A two-helix minibinder against CheW

A tryptophan, with its broad indole ring, sits in a loop at the binding site on CheW, a chemotaxis protein from Lachnospiraceae. Its company is largely nonpolar, including phenylalanines, leucines and a methionine on neighbouring strands. Our binder is an 82-residue chain that meets this surface with two helices. All structures and binding effects here are predicted by computation, not measured in a laboratory.

The target sequence: MDGLTESYMLFFLSGFHFLLPLACIGRISAADETDPDLPEAVLTGLPTGRDGRRIYRVTVEYGEQKAGIWAETISGLVQVSKDQVWELPGEVRSHMNRYISGMTLLDGPEDGKILAYVLEPSGFHTVRRDERGVG

The starting binder: EEEEEEIEELEEIIEELGKILEEYKGILEEIIEEIEEEEEEEEEEEEEEIEEVIEAILVMILPVILFIVYLYKQLKRKRRRQ

Co-folded model of the target and the binder:
Amino acid sequence: MDGLTESYMLFFLSGFHFLLPLACIGRISAADETDPDLPEAVLTGLPTGRDGRRIYRVTVEYGEQKAGIWAETISGLVQVSKDQVWELPGEVRSHMNRYISGMTLLDGPEDGKILAYVLEPSGFHTVRRDERGVG
Amino acid sequence: EEEEEEIEELEEIIEELGKILEEYKGILEEIIEEIEEEEEEEEEEEEEEIEEVIEAILVMILPVILFIVYLYKQLKRKRRRQ
Repeated sequence: MDGLTESYMLFFLSGFHFLLPLACIGRISAADETDPDLPEAVLTGLPTGRDGRRIYRVTVEYGEQKAGIWAETISGLVQVSKDQVWELPGEVRSHMNRYISGMTLLDGPEDGKILAYVLEPSGFHTVRRDERGVG
Repeated sequence: EEEEEEIEELEEIIEELGKILEEYKGILEEIIEEIEEEEEEEEEEEEEEIEEVIEAILVMILPVILFIVYLYKQLKRKRRRQ
């Protein structure tokens, strides 16, 4: 078993690193190029951030749905094998964090480690922009 | 031998989660300090920030730590029986 690898986009938001499957990524744009018809994926439990933390918007496509997520930085593409992913069981998952399927350690700069959460877009909660009120 | 690698990896995951938790703790301390110096109107905005930080800890960090600690204990019990 040589372990299948999949490509992910590694990004950072609100103190966490995330891995989003490359197959789910449609478009990456600057945050100020918003599409009012694109629902926002709410990563519940994650702070909405402070001013200036939303630099990019990533369009995520899953099934027949689309949603936008925010990112502070986008680090690039990484290859991750299934063998390095610690999958989260249902006992620690809730409706608030169901979009997180697992976690893995990646090599970071200066021989450091990066803990990244693996995203499962089918677990996203989406809102339309006008439902967020004056935010 | 594989179990020893898994134990070491779980220990590294716990360490990284602890670093994230310390960052959030620091943010809370900064917000609380600012509340003591500010007017009532800004206090409401900072209370929302505190609630968001607490929610992140409860949703994103603590459940994962508890699971990893549980796995760590199970792996050590399994190794002891061998």

That tryptophan is the target's Trp86, and the start of the binder's first helix lies against it. From the second helix, the binder's Met60 reaches the target's Phe16, Phe18, Gly45, Leu46, Ile100 and Tyr117, and its backbone hydrogen-bonds to Tyr117. Each mutant is built on, and compared with, the best design so far, which we call the working design.

When E55D and M60V are introduced, predicted binding weakens. The binder's Glu55 lies against the target's Gly45 and Met96, while Met60 reaches into the nonpolar cluster. Both replacements are shorter and may fall short of these partners, but the mutant has no reliable pose in which to check.

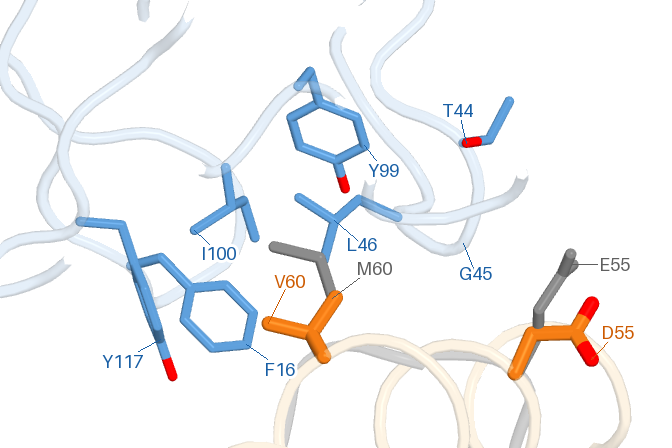
M60V and E55D near the target's Phe16, Gly45 and Tyr117, with old side chains gray, new ones orange and target residues blue. Each close-up shows one of several predicted models, with close polar atoms joined by dashes; the discussion ignores those that don't recur across predictions.

With E49F and E52T in the sequence, affinity is expected to be lower. The binder's Glu49 only grazes the target's Arg50, whereas Glu52 rests on Pro47 and hydrogen-bonds to Thr48. Removing two negative charges near an arginine could be costly, though the new contacts are uncertain.

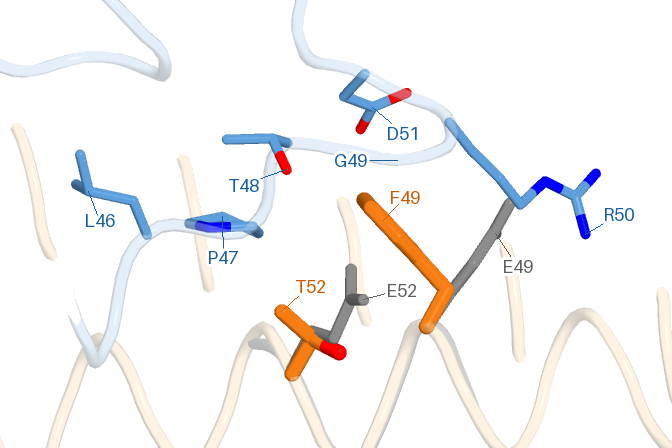
E52T and E49F beside the target's Pro47, Thr48 and Arg50.

The mutant with E6Q and L10M is predicted to be looser than the working design. Both original binder residues lean on the target's Trp86. The replacements are conservative and cannot be placed with confidence, so the contacts leave this loss unexplained.

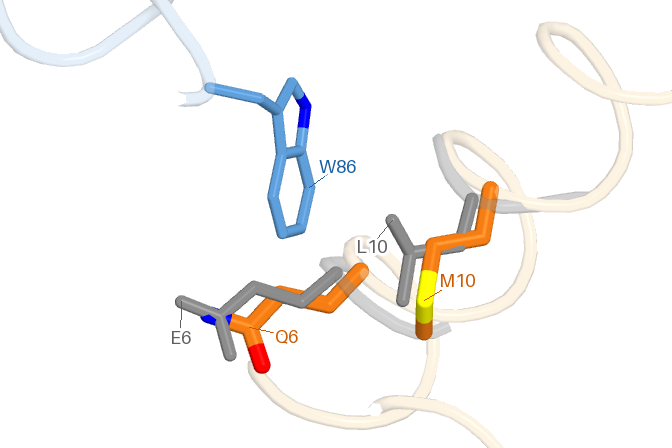
L10M and E6Q next to the target's Trp86.

Introducing E52T and Y70W weakens computed binding. Threonine may be too short to keep the hydrogen bond from the binder's Glu52 to the target's Thr48, while the binder's Tyr70 has no lasting contact to lose. Without a dependable pose, we cannot blame either change.

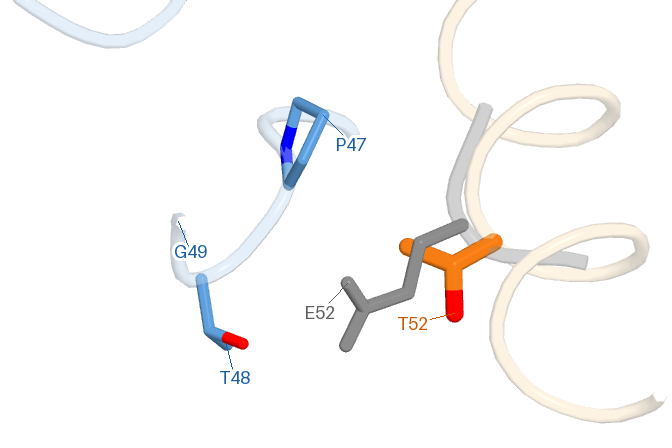
E52T, overlaid on the earlier design's pose, near the target's Pro47 and Thr48.

Once E16Y and F67Y are in place, predicted affinity falls. The binder's Glu16 lies along the target's Lys113 and Leu115, and Phe67 against Pro89 and Val92. The mutant, whose placement is unresolved, gives up a charge beside a lysine and adds a hydroxyl near nonpolar groups. Either might hurt.

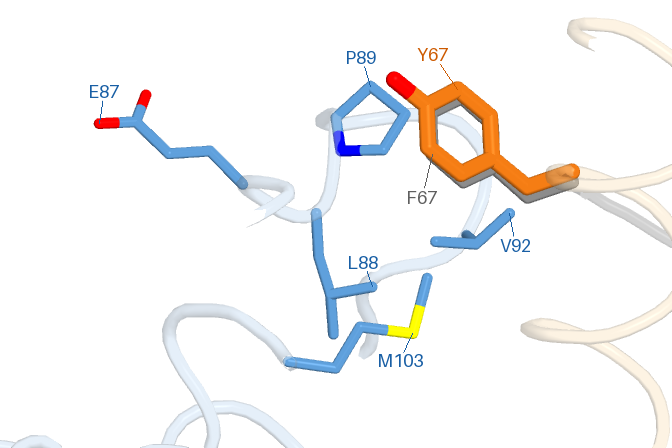
F67Y near the target's Leu88, Pro89 and Val92.

Y24N with M60I probably binds more loosely, by the prediction. The binder's Tyr24 touches the target's Phe16 and Pro47 and hydrogen-bonds to the Ser14 backbone. Asparagine lacks its ring, and isoleucine, branched near the backbone like valine, lacks methionine's reach. Lost packing is plausible, although no clear pose emerges.

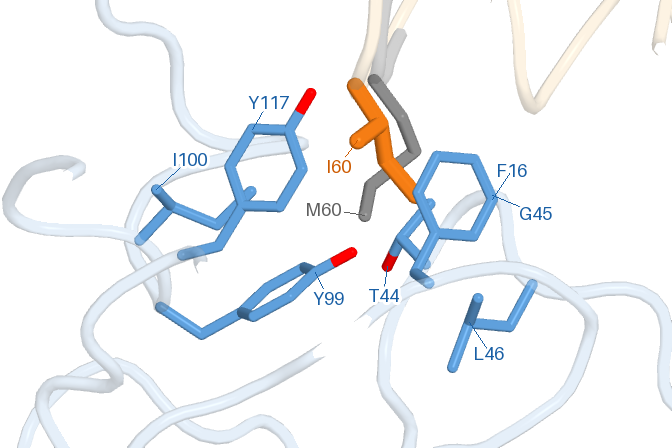
M60I among the target's Phe16, Leu46, Ile100 and Tyr117.

When E52T and M60F are introduced, predicted binding improves greatly, and this mutant becomes the working design. The binder's Phe60 keeps methionine's partners and the backbone hydrogen bond to the target's Tyr117. A flat, rigid ring plausibly fits this aromatic-rich pocket better than a flexible chain. Thr52 loses the bond to the target's Thr48 and only brushes Gly45, Leu46 and Pro47. Since E52T also appears in two weaker mutants, Phe60 is the likelier cause, though it is not tested alone.

The binder also shifts. Its Glu6 and Glu9 leave the target's Trp86, while Leu17 gains Leu105 and Ile20 gains Ile114 and Leu115. The binder's Phe67 now lies on Trp86 and Met103.

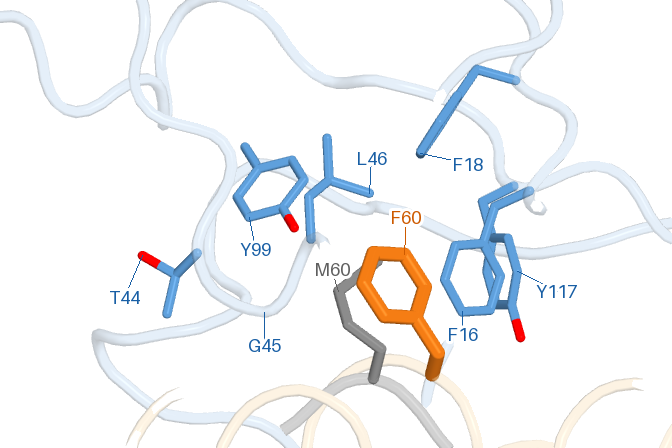
M60F among the target's Phe16, Phe18, Leu46 and Tyr117.

With L62K and F67W added, expected affinity is far lower. The binder's Leu62 has no steady partner here, but lysine puts a charge into a nonpolar stretch of helix. Tryptophan may be too bulky where Phe67 meets the target's Trp86 and Met103. No trustworthy pose separates these ideas.

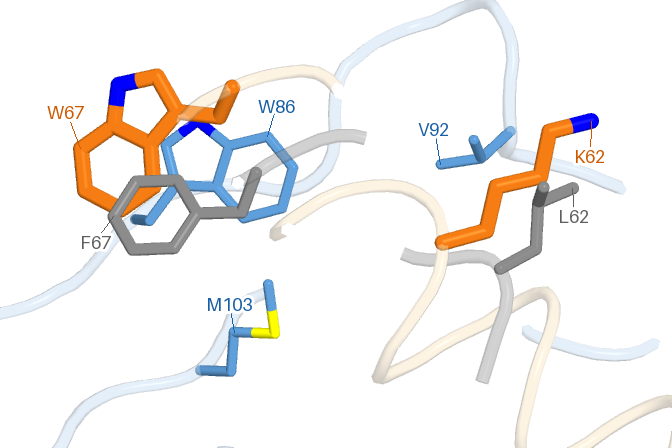
F67W and L62K, overlaid on the earlier design's pose, with the target's Trp86, Val92 and Met103.

The E16D and F60N mutant is predicted to be much looser. Aspartate preserves the binder's negative charge near the target's Lys113, but asparagine replaces the pocket-filling ring with a small polar amide. The latter is the natural suspect, though the complex cannot be modelled confidently.

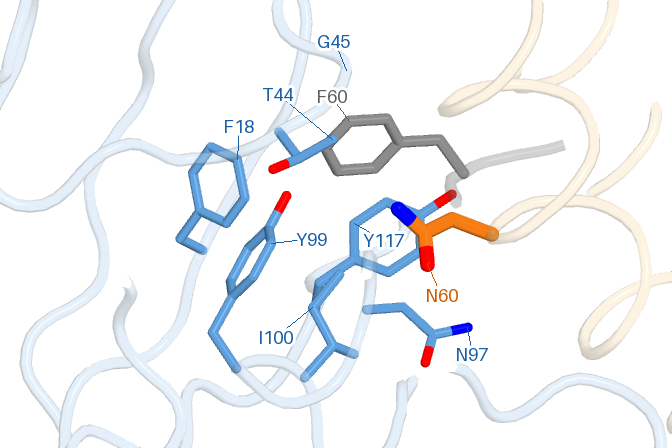
F60N, overlaid on the earlier design's pose, near the target's Phe18, Ile100 and Tyr117.

Introducing A56F and F60N sharply weakens computed binding. The binder's Ala56 sits against the target's Gly45, where a ring may find little room. The new contacts are unknown, but a phenylalanine one turn away evidently fails to rescue a design lacking Phe60.

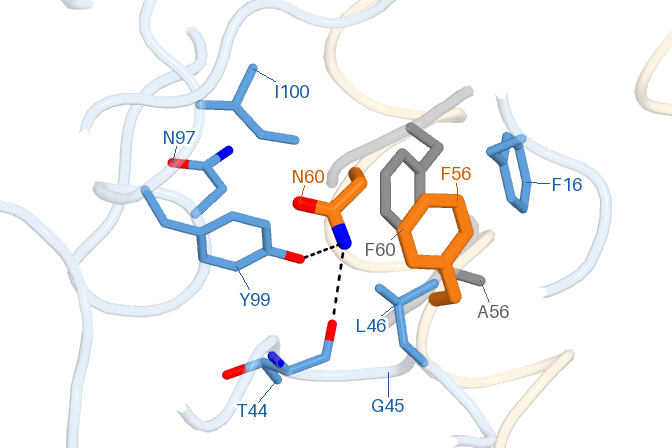
F60N and A56F near the target's Phe16, Gly45 and Leu46.

Once A56G and F60M are in the sequence, predicted affinity drops steeply. Glycine removes the binder's methyl group facing the target's Gly45 and tends to destabilize helices, while methionine undoes the aromatic substitution in the pocket. The pose becomes uncertain, and both changes may contribute.

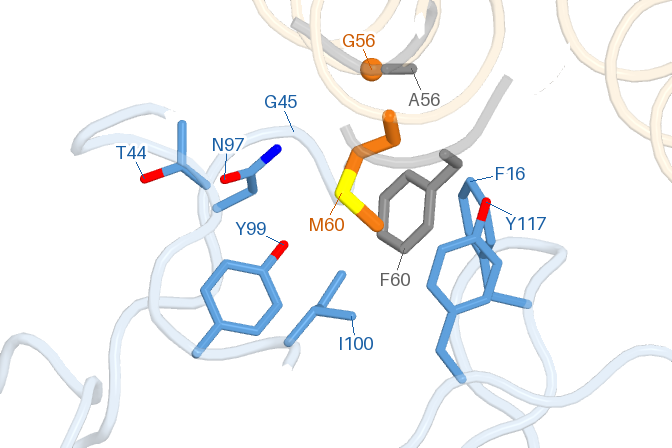
F60M and A56G near the target's Phe16, Gly45 and Tyr117.

I31L with F67Y is expected to bind far more loosely. The binder's Ile31 rests on the target's Pro47, and Phe67 on Trp86 and Met103. These modest changes leave no convincing pose. Every mutant replacing Phe67 fares worse, suggesting a preference for the plain ring, but each carries a second change.

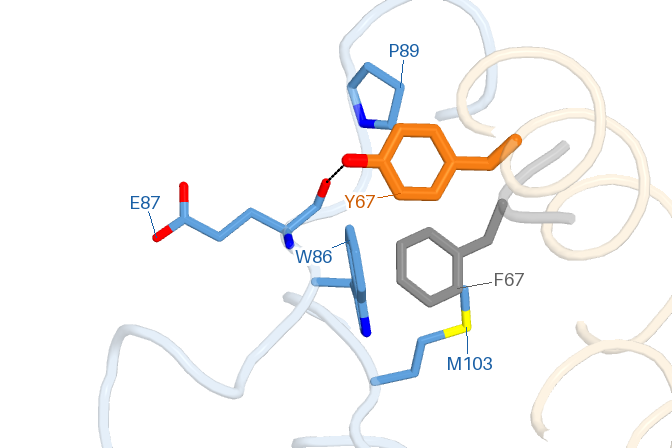
F67Y beside the target's Trp86 and Met103.

When E16Q and T52N are introduced, modelled binding is much weaker. The binder loses its charge beside the target's Lys113, and its light touch on the loop around Pro47 may be disturbed. With no settled pose, these small contacts do not readily explain so large a loss.

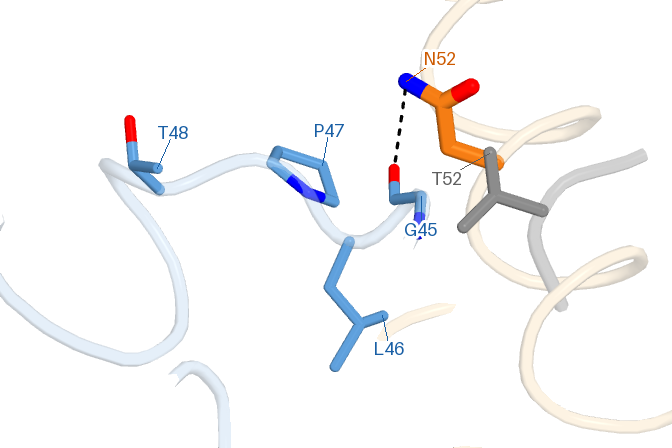
T52N by the target's Gly45, Leu46 and Pro47.

With A56G and I61K in place, expected affinity is far lower. The binder's Gly56 only skims the target's Gly45, and Lys61 loses isoleucine's faint contact with Tyr117. The binder's Ile20 also comes away from the target's Ile114. A more flexible helix and a charge near the nonpolar interface could both loosen the fit.

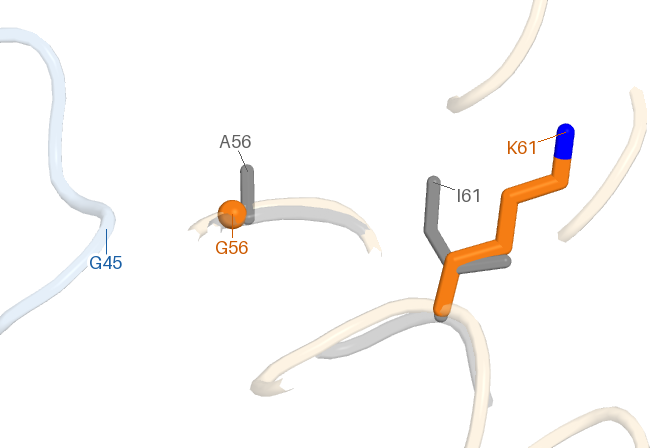
A56G and I61K, with the target's Gly45.

The mutant with E16D and I57T is predicted to be tighter, and becomes the working design. The binder's Asp16 lies against the target's Lys113 just as glutamate does, and neither Ile57 nor Thr57 holds a steady contact, so the contacts do not explain the gain. It does suggest that F60N drives the earlier loss shared with E16D.

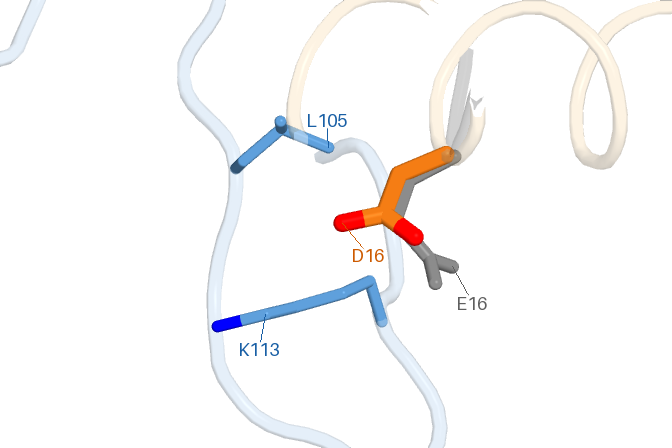
E16D near the target's Leu105 and Lys113.

Introducing I20Y and Y24I greatly weakens predicted binding. The binder's position 20 trades the target's Ile114 and Leu115 for Gly15 and Phe16, while position 24 trades Phe16 and Tyr117 for Pro47. In the shifted pose, the binder's Glu9, Ile13 and Glu55 gain contacts, but Asp16, Leu17 and Ile27 lose the target's Lys113, Leu105 and Gly15, respectively. Swapping the aliphatic and aromatic side chains apparently puts the first helix out of register.

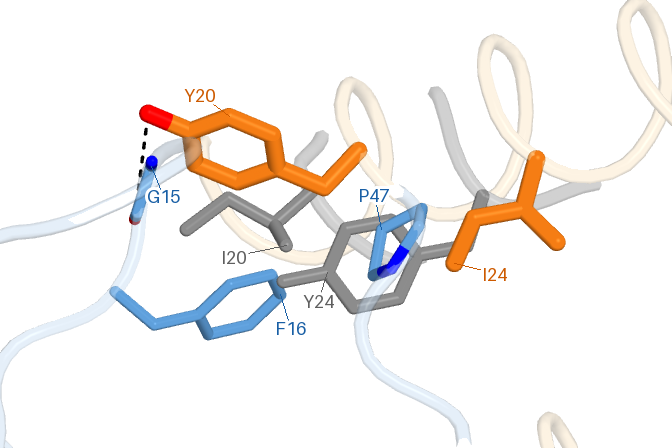
I20Y and Y24I, with the old binder overlaid on the new pose, near the target's Gly15, Phe16 and Pro47.

The best design overall carries E16D, E52T, I57T and M60F. Its interface is modelled with confidence, and it is predicted to bind far better than the start.

Its sequence: EEEEEEIEELEEIIEDLGKILEEYKGILEEIIEEIEEEEEEEEEEEEEEIETVIEATLVFILPVILFIVYLYKQLKRKRRRQ

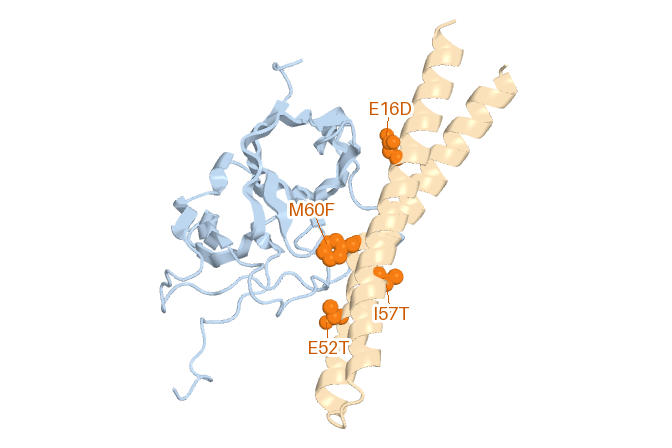
The final complex, with the target pale blue, the binder pale orange and the side chains that differ from the start as orange spheres.

For this target, the predictions favor phenylalanine at binder position 60, in the pocket lined by the target's Phe16, Phe18, Leu46, Ile100 and Tyr117. They also favor keeping the binder's Phe67 against Trp86 and Met103, and a small Ala56 against Gly45. On the first helix, they favor aliphatic Leu17 and Ile20 against the target's Leu105, Ile114 and Leu115, aromatic Tyr24 against Phe16 and Tyr117, and an acidic residue at 16 beside Lys113. The best model also has a salt bridge from the binder's Glu34 to the target's Arg50, and nonpolar contacts from binder residues 58, 59, 62, 63 and 66 to the loop and helix bearing Leu88, Val92 and Met96, though their importance is not established.

The predictions disfavor smaller or polar residues at binder position 60, glycine or a ring at 56, lysine at 61 or 62, larger rings at 67, and swapping the residues at 20 and 24. Because the changes always come in pairs, each of these single-position preferences is an inference.